Changes to a minibinder against a DUF4279 domain-containing protein

The target was a DUF4279 domain-containing protein from the Bacteroidota/Chlorobiota group.

Target sequence: MEHNIRLMIRITGENLNHEDITSLLNICPTKVWHKGDLVTNRTGHRNKEDGWELRVDKVGDSFDELLNIIIKQLEPVADKVKEIAQQFFIELQCVVFLYDDCENSIPSVHMENWQLKFLSEIGAEIDIDIIWSA

Starting binder, 77 residues: MRRRRRFELLRNIPFYMREYLTPEEREEADELLRSLMMDYEDESEEAMVEIIIQMAEAFGIDPADVFAAKERYERSR

Predicted starting complex, target first:
Amino acid sequence: MEHNIRLMIRITGENLNHEDITSLLNICPTKVWHKGDLVTNRTGHRNKEDGWELRVDKVGDSFDELLNIIIKQLEPVADKVKEIAQQFFIELQCVVFLYDDCENSIPSVHMENWQLKFLSEIGAEIDIDIIWSA
Amino acid sequence: MRRRRRFELLRNIPFYMREYLTPEEREEADELLRSLMMDYEDESEEAMVEIIIQMAEAFGIDPADVFAAKERYERSR
Repeated sequence: MEHNIRLMIRITGENLNHEDITSLLNICPTKVWHKGDLVTNRTGHRNKEDGWELRVDKVGDSFDELLNIIIKQLEPVADKVKEIAQQFFIELQCVVFLYDDCENSIPSVHMENWQLKFLSEIGAEIDIDIIWSA
Repeated sequence: MRRRRRFELLRNIPFYMREYLTPEEREEADELLRSLMMDYEDESEEAMVEIIIQMAEAFGIDPADVFAAKERYERSR
């Protein structure tokens, strides 16, 4: 297994209509879910909110490259994303997967000033989760 | 918009379970954890115990093994 990064933009909240988000942004989400849906098929635990997610998983790509792919898609509709942020929570979620026996370099997470400014302008928060996956 | 609760200690639970999970299951565990954390106001010992039990059972893992892994990790720090 290699160390890798999963990067996604998530829009969550109550009474979120994912079709409305998709239409407003003209972006097809990679995942949607509804409040009350099972979180997994393993348990009776149910989602507490609605969600719309755009995820980028590209093996070998750096955080910067993945973020640029997301920003390239959001940039033309940044005003619409900012409008969505008035009602819903917007988060750039980064997951760093680390493996015990891995030989490749531990990924770095770096943002340029313009990337930081963009995320702030659209009202996105950033969450970085580091998972030691064995 | 509601303030999101951010917990540091509870986020270690999938790490304690890591030897029992495939890569796909690790993804599922992370999503389940994020949802379970919404039921709690803080990182109490009660929250830790309750979430470990629920997650371990969801993935067919003996909660005792997860608690033992947590203890081993905490001793090694």

All structures and binding outcomes below were computed, not measured.

1. Two changes were made to the starting binder, Arg11Glu/Glu28Asp, and the predicted outcome was a decline. Arg11 had formed a salt bridge with the target's Asp127, and Glu28 another with its Arg42. The variant could not be placed reliably on the target. Reversing the first charge and shortening the second side chain may each have cost an ion pair.

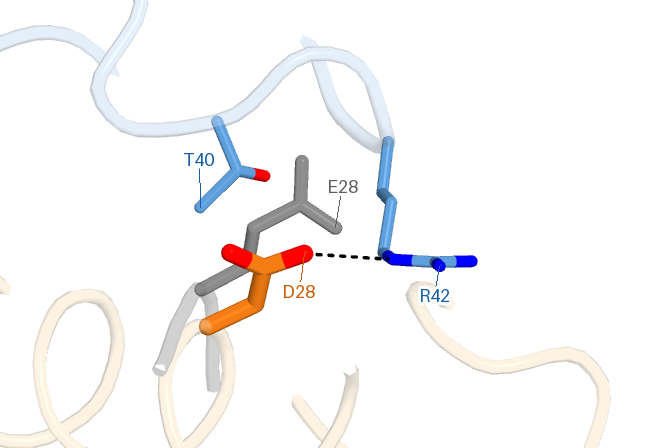
Glu28Asp near target Thr40 and Arg42, with the old side chain gray, the new one orange and target residues blue. Throughout, dashed lines are the polar contacts of just the one model drawn; only those that persist from model to model count as bonds in the text.

2. In predicted binding, the Glu28Ala/Phe59Ile variant was impaired relative to the starting binder, still the current lead. Glu28 in helix 2 and Phe59 in helix 3 had both met target Arg42, one with a carboxylate and the other with an aromatic ring. Removing both plausibly left that loop poorly held, and no dependable binding arrangement emerged.

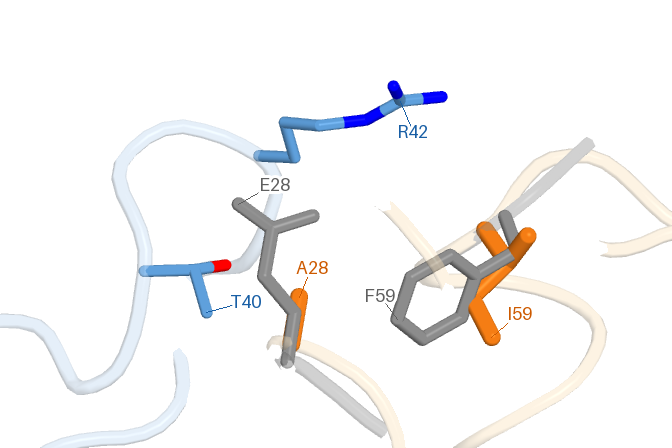
Glu28Ala/Phe59Ile beside target Thr40 and Arg42.

3. Glu25Lys/Leu36Pro, placed in the current lead, shifted computed binding unfavorably. Glu25 had also paired with target Arg42, while Leu36 had rested against target His45. The variant's position on the target was uncertain. Lysine would face a like charge, and proline, which lacks a backbone amide hydrogen, could disrupt helix 2.

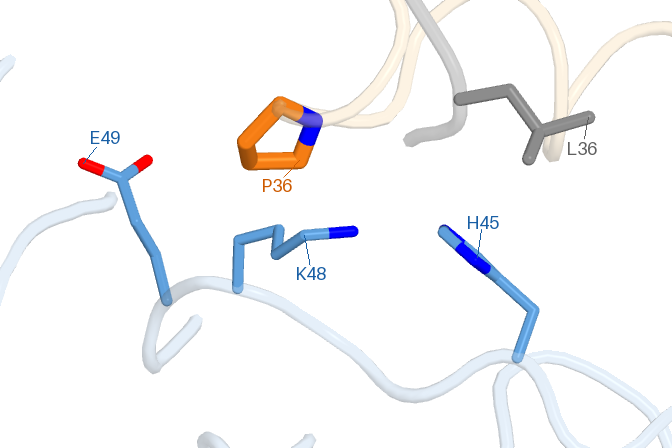
Leu36Pro laid onto the earlier design's pose, with target His45, Lys48 and Glu49.

4. Under Arg2Pro/Phe15Arg/Arg18Ser, the modelled interface became neither stronger nor weaker. In helix 1, Arg15 lay against target Trp132 as the phenylalanine had, while the small Ser18 kept target Ser133 but lost Trp132 and Ala134. Pro2 made a new contact with target Phe89, and the binder's Met1 left Gln87 and Phe88. These edges of the interface appeared tolerant, and the lead was retained.

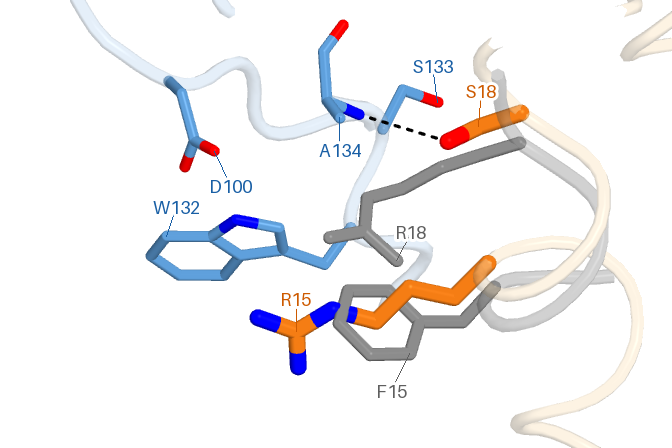
Arg18Ser and Phe15Arg with target Asp100, Trp132, Ser133 and Ala134.

5. The Phe15Leu/Arg34Lys/Glu57Asp mutant looked, in prediction, about level with the current lead and was not kept. Leu15 no longer reached target Trp132. In helix 2, Lys34 preserved the arginine's salt bridge to target Asp129, lost the one to Asp127, and hydrogen-bonded to Gln93, though it sat near the positive Arg10. Gains and losses may have cancelled. Position 57 made no lasting contact in either form.

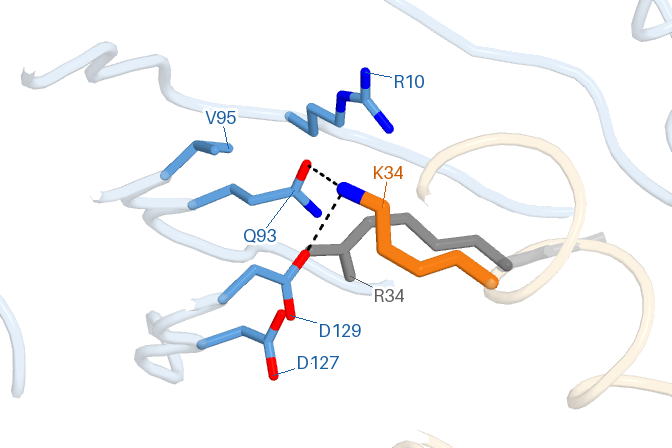
Arg34Lys among target Arg10, Gln93, Val95, Asp127 and Asp129.

6. Following Met1Trp/Arg6Trp/Leu32Arg, the binder was expected to bind much less tightly. Its Met1 had lain along target residues Gln87 to Phe89, its Arg6 had paired with Glu91, and its Leu32 had nestled among Val39, Thr43 and His45. No reliable complex was obtained. A long, charged residue seemed ill suited to the leucine's niche, although either bulky tryptophan could also have interfered.

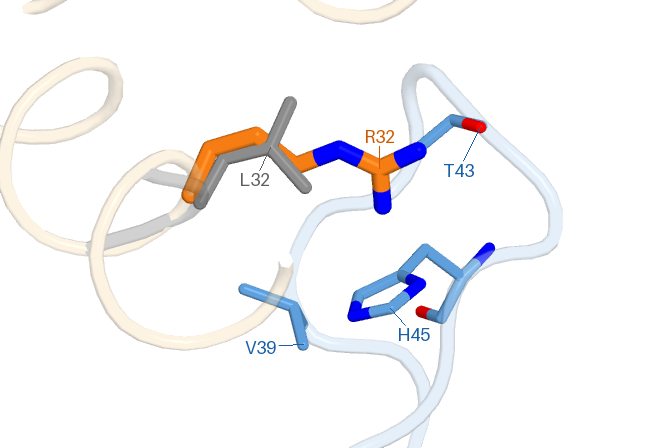
Leu32Arg laid onto the earlier design's pose, with target Val39, Thr43 and His45.

7. The changes Arg2Pro/Arg26Leu/Asp30His were made next, and the predicted outcome was a large improvement. Asp30 had sat close to the target's Asp129, acid against acid. His30 replaced that repulsion with a hydrogen bond and stayed in contact with target Ile131. Leu26 gave up the arginine's hydrogen bonds to target Ser133 for packing against Ile131 and Ser133. Elsewhere, the binder's Arg34 gained a salt bridge to Glu91, and its Arg18 exchanged contact with Trp132 for a backbone hydrogen bond at Ser133. Pro2 made no steady contact, so the helix 2 pair was the likelier cause, though neither change was tested alone. This design became the current lead.

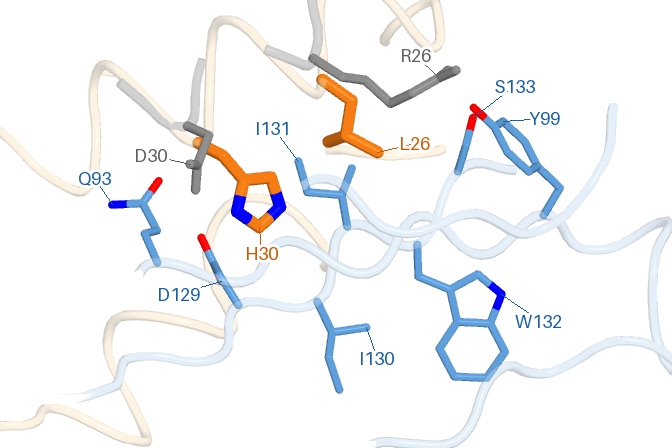
Arg26Leu and Asp30His along target Asp129 to Ser133, with Gln93 and Tyr99.

8. Judged by computed binding, the Arg4Met/Glu31Asp variant was impaired against the new lead. Arg4, in the N-terminal loop, had bonded to target Thr12 and Glu49 and leaned on Phe89, whereas methionine only grazed Phe89 and Glu91. In helix 2, the shorter Asp31 paired with the target's Arg6 in place of its Arg10. Either loss of polar contacts could have mattered.

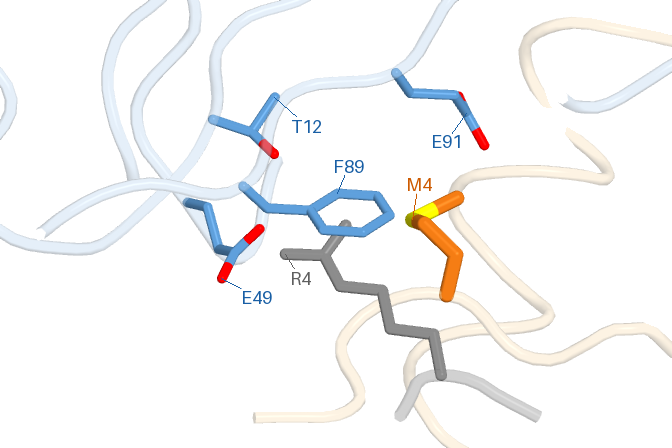
Arg4Met with target Thr12, Glu49, Phe89 and Glu91.

9. Introduced into the current lead, Arg11Lys/Arg18Met/Glu31Gln shifted predicted binding sharply for the worse. Lys11 retained both of the arginine's salt bridges, to target Asp127 and Asp129. Met18 lay against target Trp132 but lost the bonds to Asp100 and the Ser133 backbone, and neutral Gln31 lost the salt bridge to target Arg10. The two removed charges were thus more suspect than the conserved one.

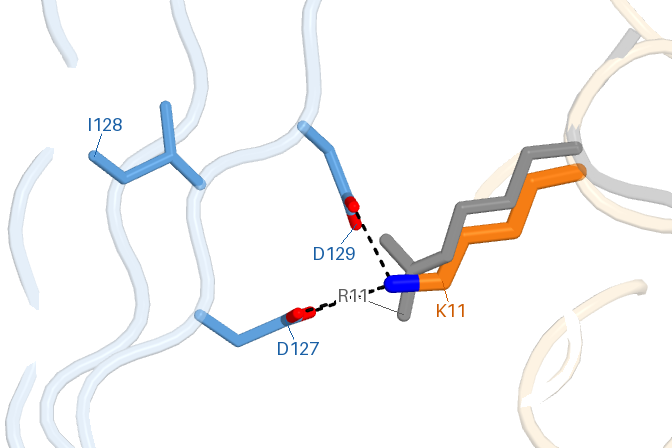
Arg11Lys beside target Asp127, Ile128 and Asp129.

10. With Glu25Arg/Glu31Asp/Arg34Lys, the modelled interface became weaker. Arg25 turned an ion pair with target Arg42 into a meeting of like charges, and Asp31 only brushed target Arg10. Lys34 held target Asp127 and Asp129 but lost Glu91 and Gln93. Since that lysine had been tolerated in design 5, the other two changes seemed more likely to be responsible.

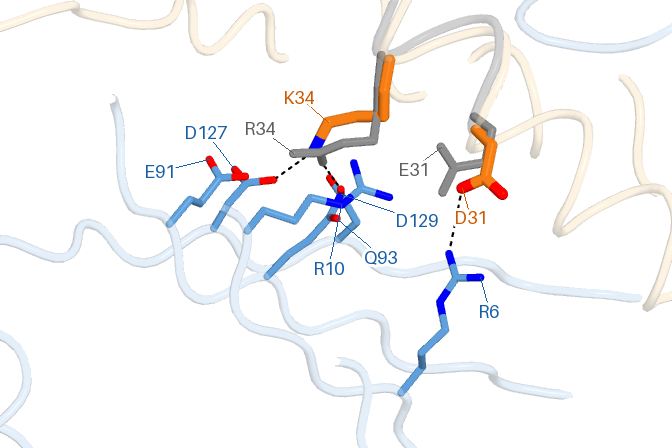
Arg34Lys and Glu31Asp with target Arg6, Arg10, Glu91, Gln93, Asp127 and Asp129.

11. The Arg11Met/Leu32Tyr/Met38Gln mutant looked like a long step backward in prediction. Met11 touched target Ile130 but could not replace the salt bridges to Asp127 and Asp129. Tyr32 traded target Thr43 for Thr40 and hydrogen-bonded to the His45 backbone, while Gln38 lost the methionine's contacts with target Lys48 and Glu49. The binder's Arg4 and Arg18 also lost salt bridges. The new contacts apparently did not offset such widespread losses.

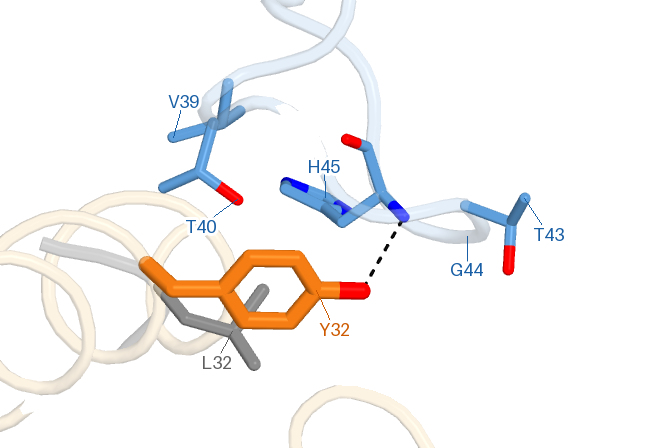
Leu32Tyr against target Val39, Thr40, Thr43, Gly44 and His45.

12. After Leu26Phe/Glu31Asp/Asp39Ala, the binder was predicted to bind far less tightly than the current lead. Phe26 added target Phe97 and Trp132 to the leucine's contacts, but the binder shifted and its Leu32 left target His45. Asp31 lost the salt bridge to target Arg10, and Ala39 the one to Lys48. The larger ring may have displaced helix 2, or the missing ion pairs may have let it move.

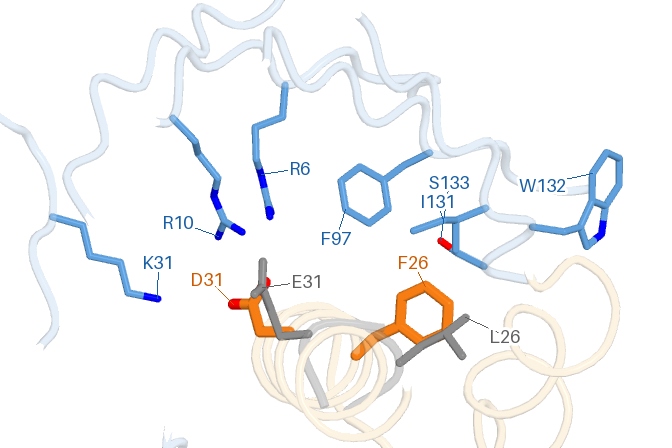
Leu26Phe and Glu31Asp with target Arg6, Arg10, Lys31, Phe97 and Ile131 to Ser133.

13. Two aromatic residues were introduced, Arg4Phe/Glu31Tyr, and the computed outcome was a decline. Phe4 kept none of the arginine's contacts with target Thr12, Glu49 and Phe89. Tyr31 hydrogen-bonded to the target's Lys31 and touched its Val39, but gave up the salt bridge to Arg10. The rings seemed poor substitutes for charged side chains at these sites.

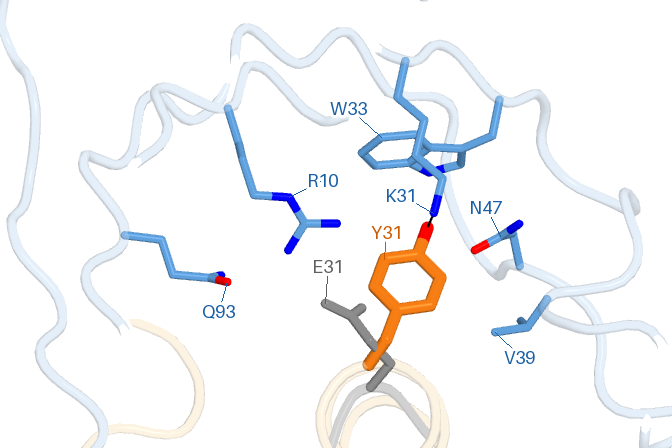
Glu31Tyr with target Arg10, Lys31, Trp33, Val39, Asn47 and Gln93.

14. As modelled, binding of the Arg4Lys/Arg18Gln variant was impaired. Lys4 still lay on target Phe89 but missed Thr12 and Glu49, suggesting that charge alone did not reproduce the reach and hydrogen bonding of arginine. Gln18 lost target Asp100 and moved its backbone hydrogen bond from Ser133 to Ala134. The binder's Pro23 also came away from Tyr99 and Ser133.

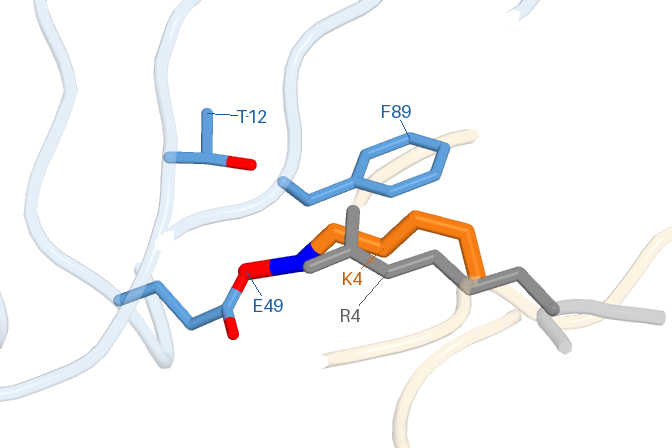
Arg4Lys with target Thr12, Glu49 and Phe89.

15. Phe15His/Glu25Leu/Ser35Asp, placed in the current lead, moved expected binding in an unfavorable direction. His15 kept the contact with target Trp132, but Leu25 could not form the salt bridge to Arg42. Asp35 exchanged the serine's hydrogen bond to target His45 for an ion pair with Lys48, and the binder's Arg4 lost its contacts. The new ion pair apparently failed to compensate.

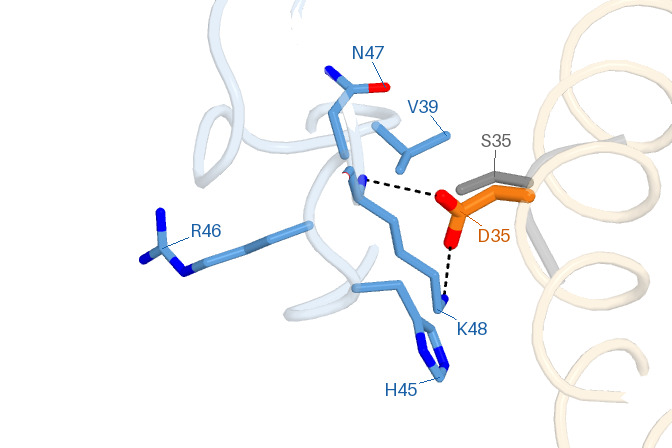
Ser35Asp with target Val39 and His45 to Lys48.

16. Under Arg6Leu/Leu32Lys/Leu36Ile, the predicted interface became much weaker. The binder's Arg6 had no steady partner in the current lead, whereas Leu32 had met target Thr43 and His45, and Leu36 had also met His45. The variant found no well-defined placement. As in design 6, a positive charge at position 32 was a plausible cause, but branched Ile36 might also have fitted poorly.

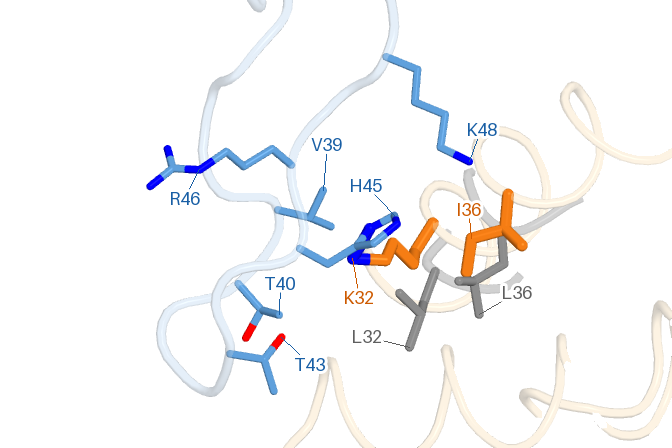
Leu32Lys and Leu36Ile with target Val39, Thr40, Thr43, His45, Arg46 and Lys48.

17. The Arg6Tyr/Arg18Ser mutant looked about equal to the current lead in computed binding and was not adopted. Tyr6 made only a glancing contact with target Asp127. Ser18 lost the salt bridge to target Asp100, but touched Ser133 and hydrogen-bonded to the Ala134 backbone. The Asp100 bridge thus seemed dispensable, which cast more suspicion on Glu31Gln in design 9 and Arg4Lys in design 14.

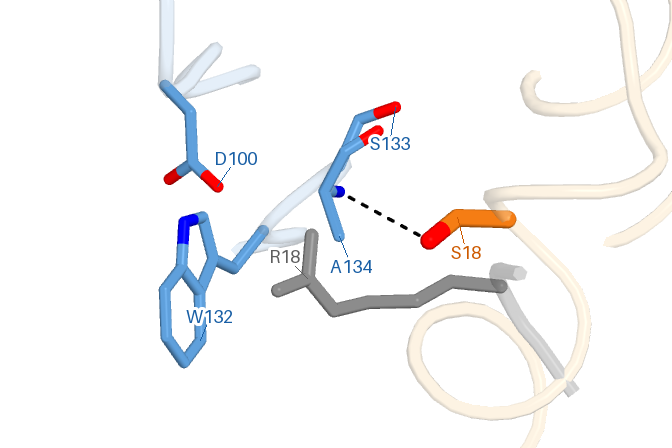
Arg18Ser with target Asp100, Trp132, Ser133 and Ala134.

18. Following Asn12Ala/Leu33Ile, the binder was predicted to bind more tightly, and both changes were kept. Neither position made steady contact with the target, before or after. The binder's Arg18 gained a hydrogen bond to the Trp132 backbone and its Leu32 gained contact with Val39, while its Arg34 lost the salt bridge to Asp129. Alanine may have stabilized helix 1, but the contacts did not clearly explain the gain.

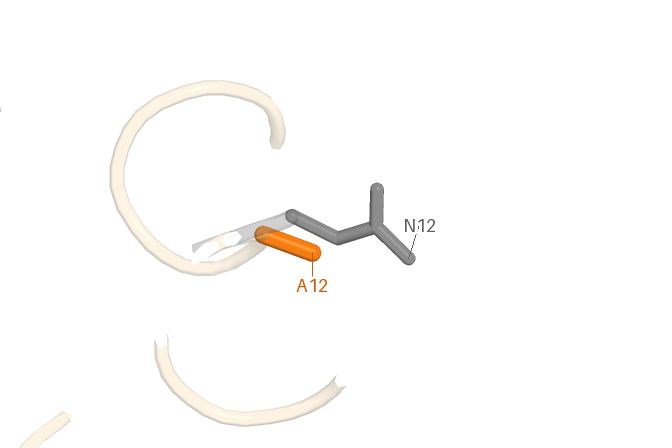
Asn12Ala, with no target residue near enough to be drawn.

Design 18 was the best overall. It carried Arg2Pro/Asn12Ala/Arg26Leu/Asp30His/Leu33Ile, had a confidently modelled interface, and was predicted to bind far better than the starting binder.

Final sequence: MPRRRRFELLRAIPFYMREYLTPEELEEAHELIRSLMMDYEDESEEAMVEIIIQMAEAFGIDPADVFAAKERYERSR

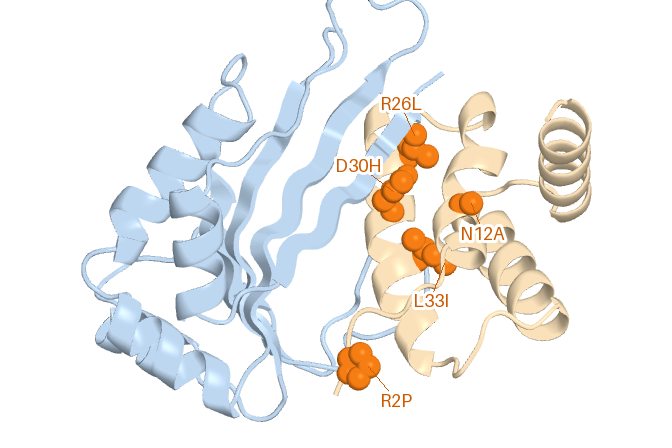
The whole final complex, with the target pale blue, the binder pale orange and side chains that differ from the start as orange spheres.

The predictions favored an interface carried mainly by helix 2, although changes always came in groups and single-position preferences remain inferences. Along the target's Asp129 to Ser133 strand, they favored leucine at binder position 26 and a nonacidic hydrogen-bonding residue, histidine, at 30. The target's basic residues were best met by acids: Glu25 and Glu28 for Arg42, Glu27 for Arg6, Glu31 for Arg10, and Asp39 for Lys48. Its acidic patch of Glu91, Asp127 and Asp129 suited positive side chains at binder positions 11 and 34. The target loop from Val39 to Glu49 was covered by the binder's Leu32, Leu36, Met38 and Phe59, with Ser35 hydrogen-bonding to His45.

Binder positions 15 and 18 tolerated some substitution. Arg4 seemed worth keeping, though it made no steady contact in the final complex. The predictions argued against like charges facing target Asp129 or Arg42, removal of the positive charge at binder position 11, shortening or neutralizing Glu31, charged or aromatic residues at 32, and proline within helix 2.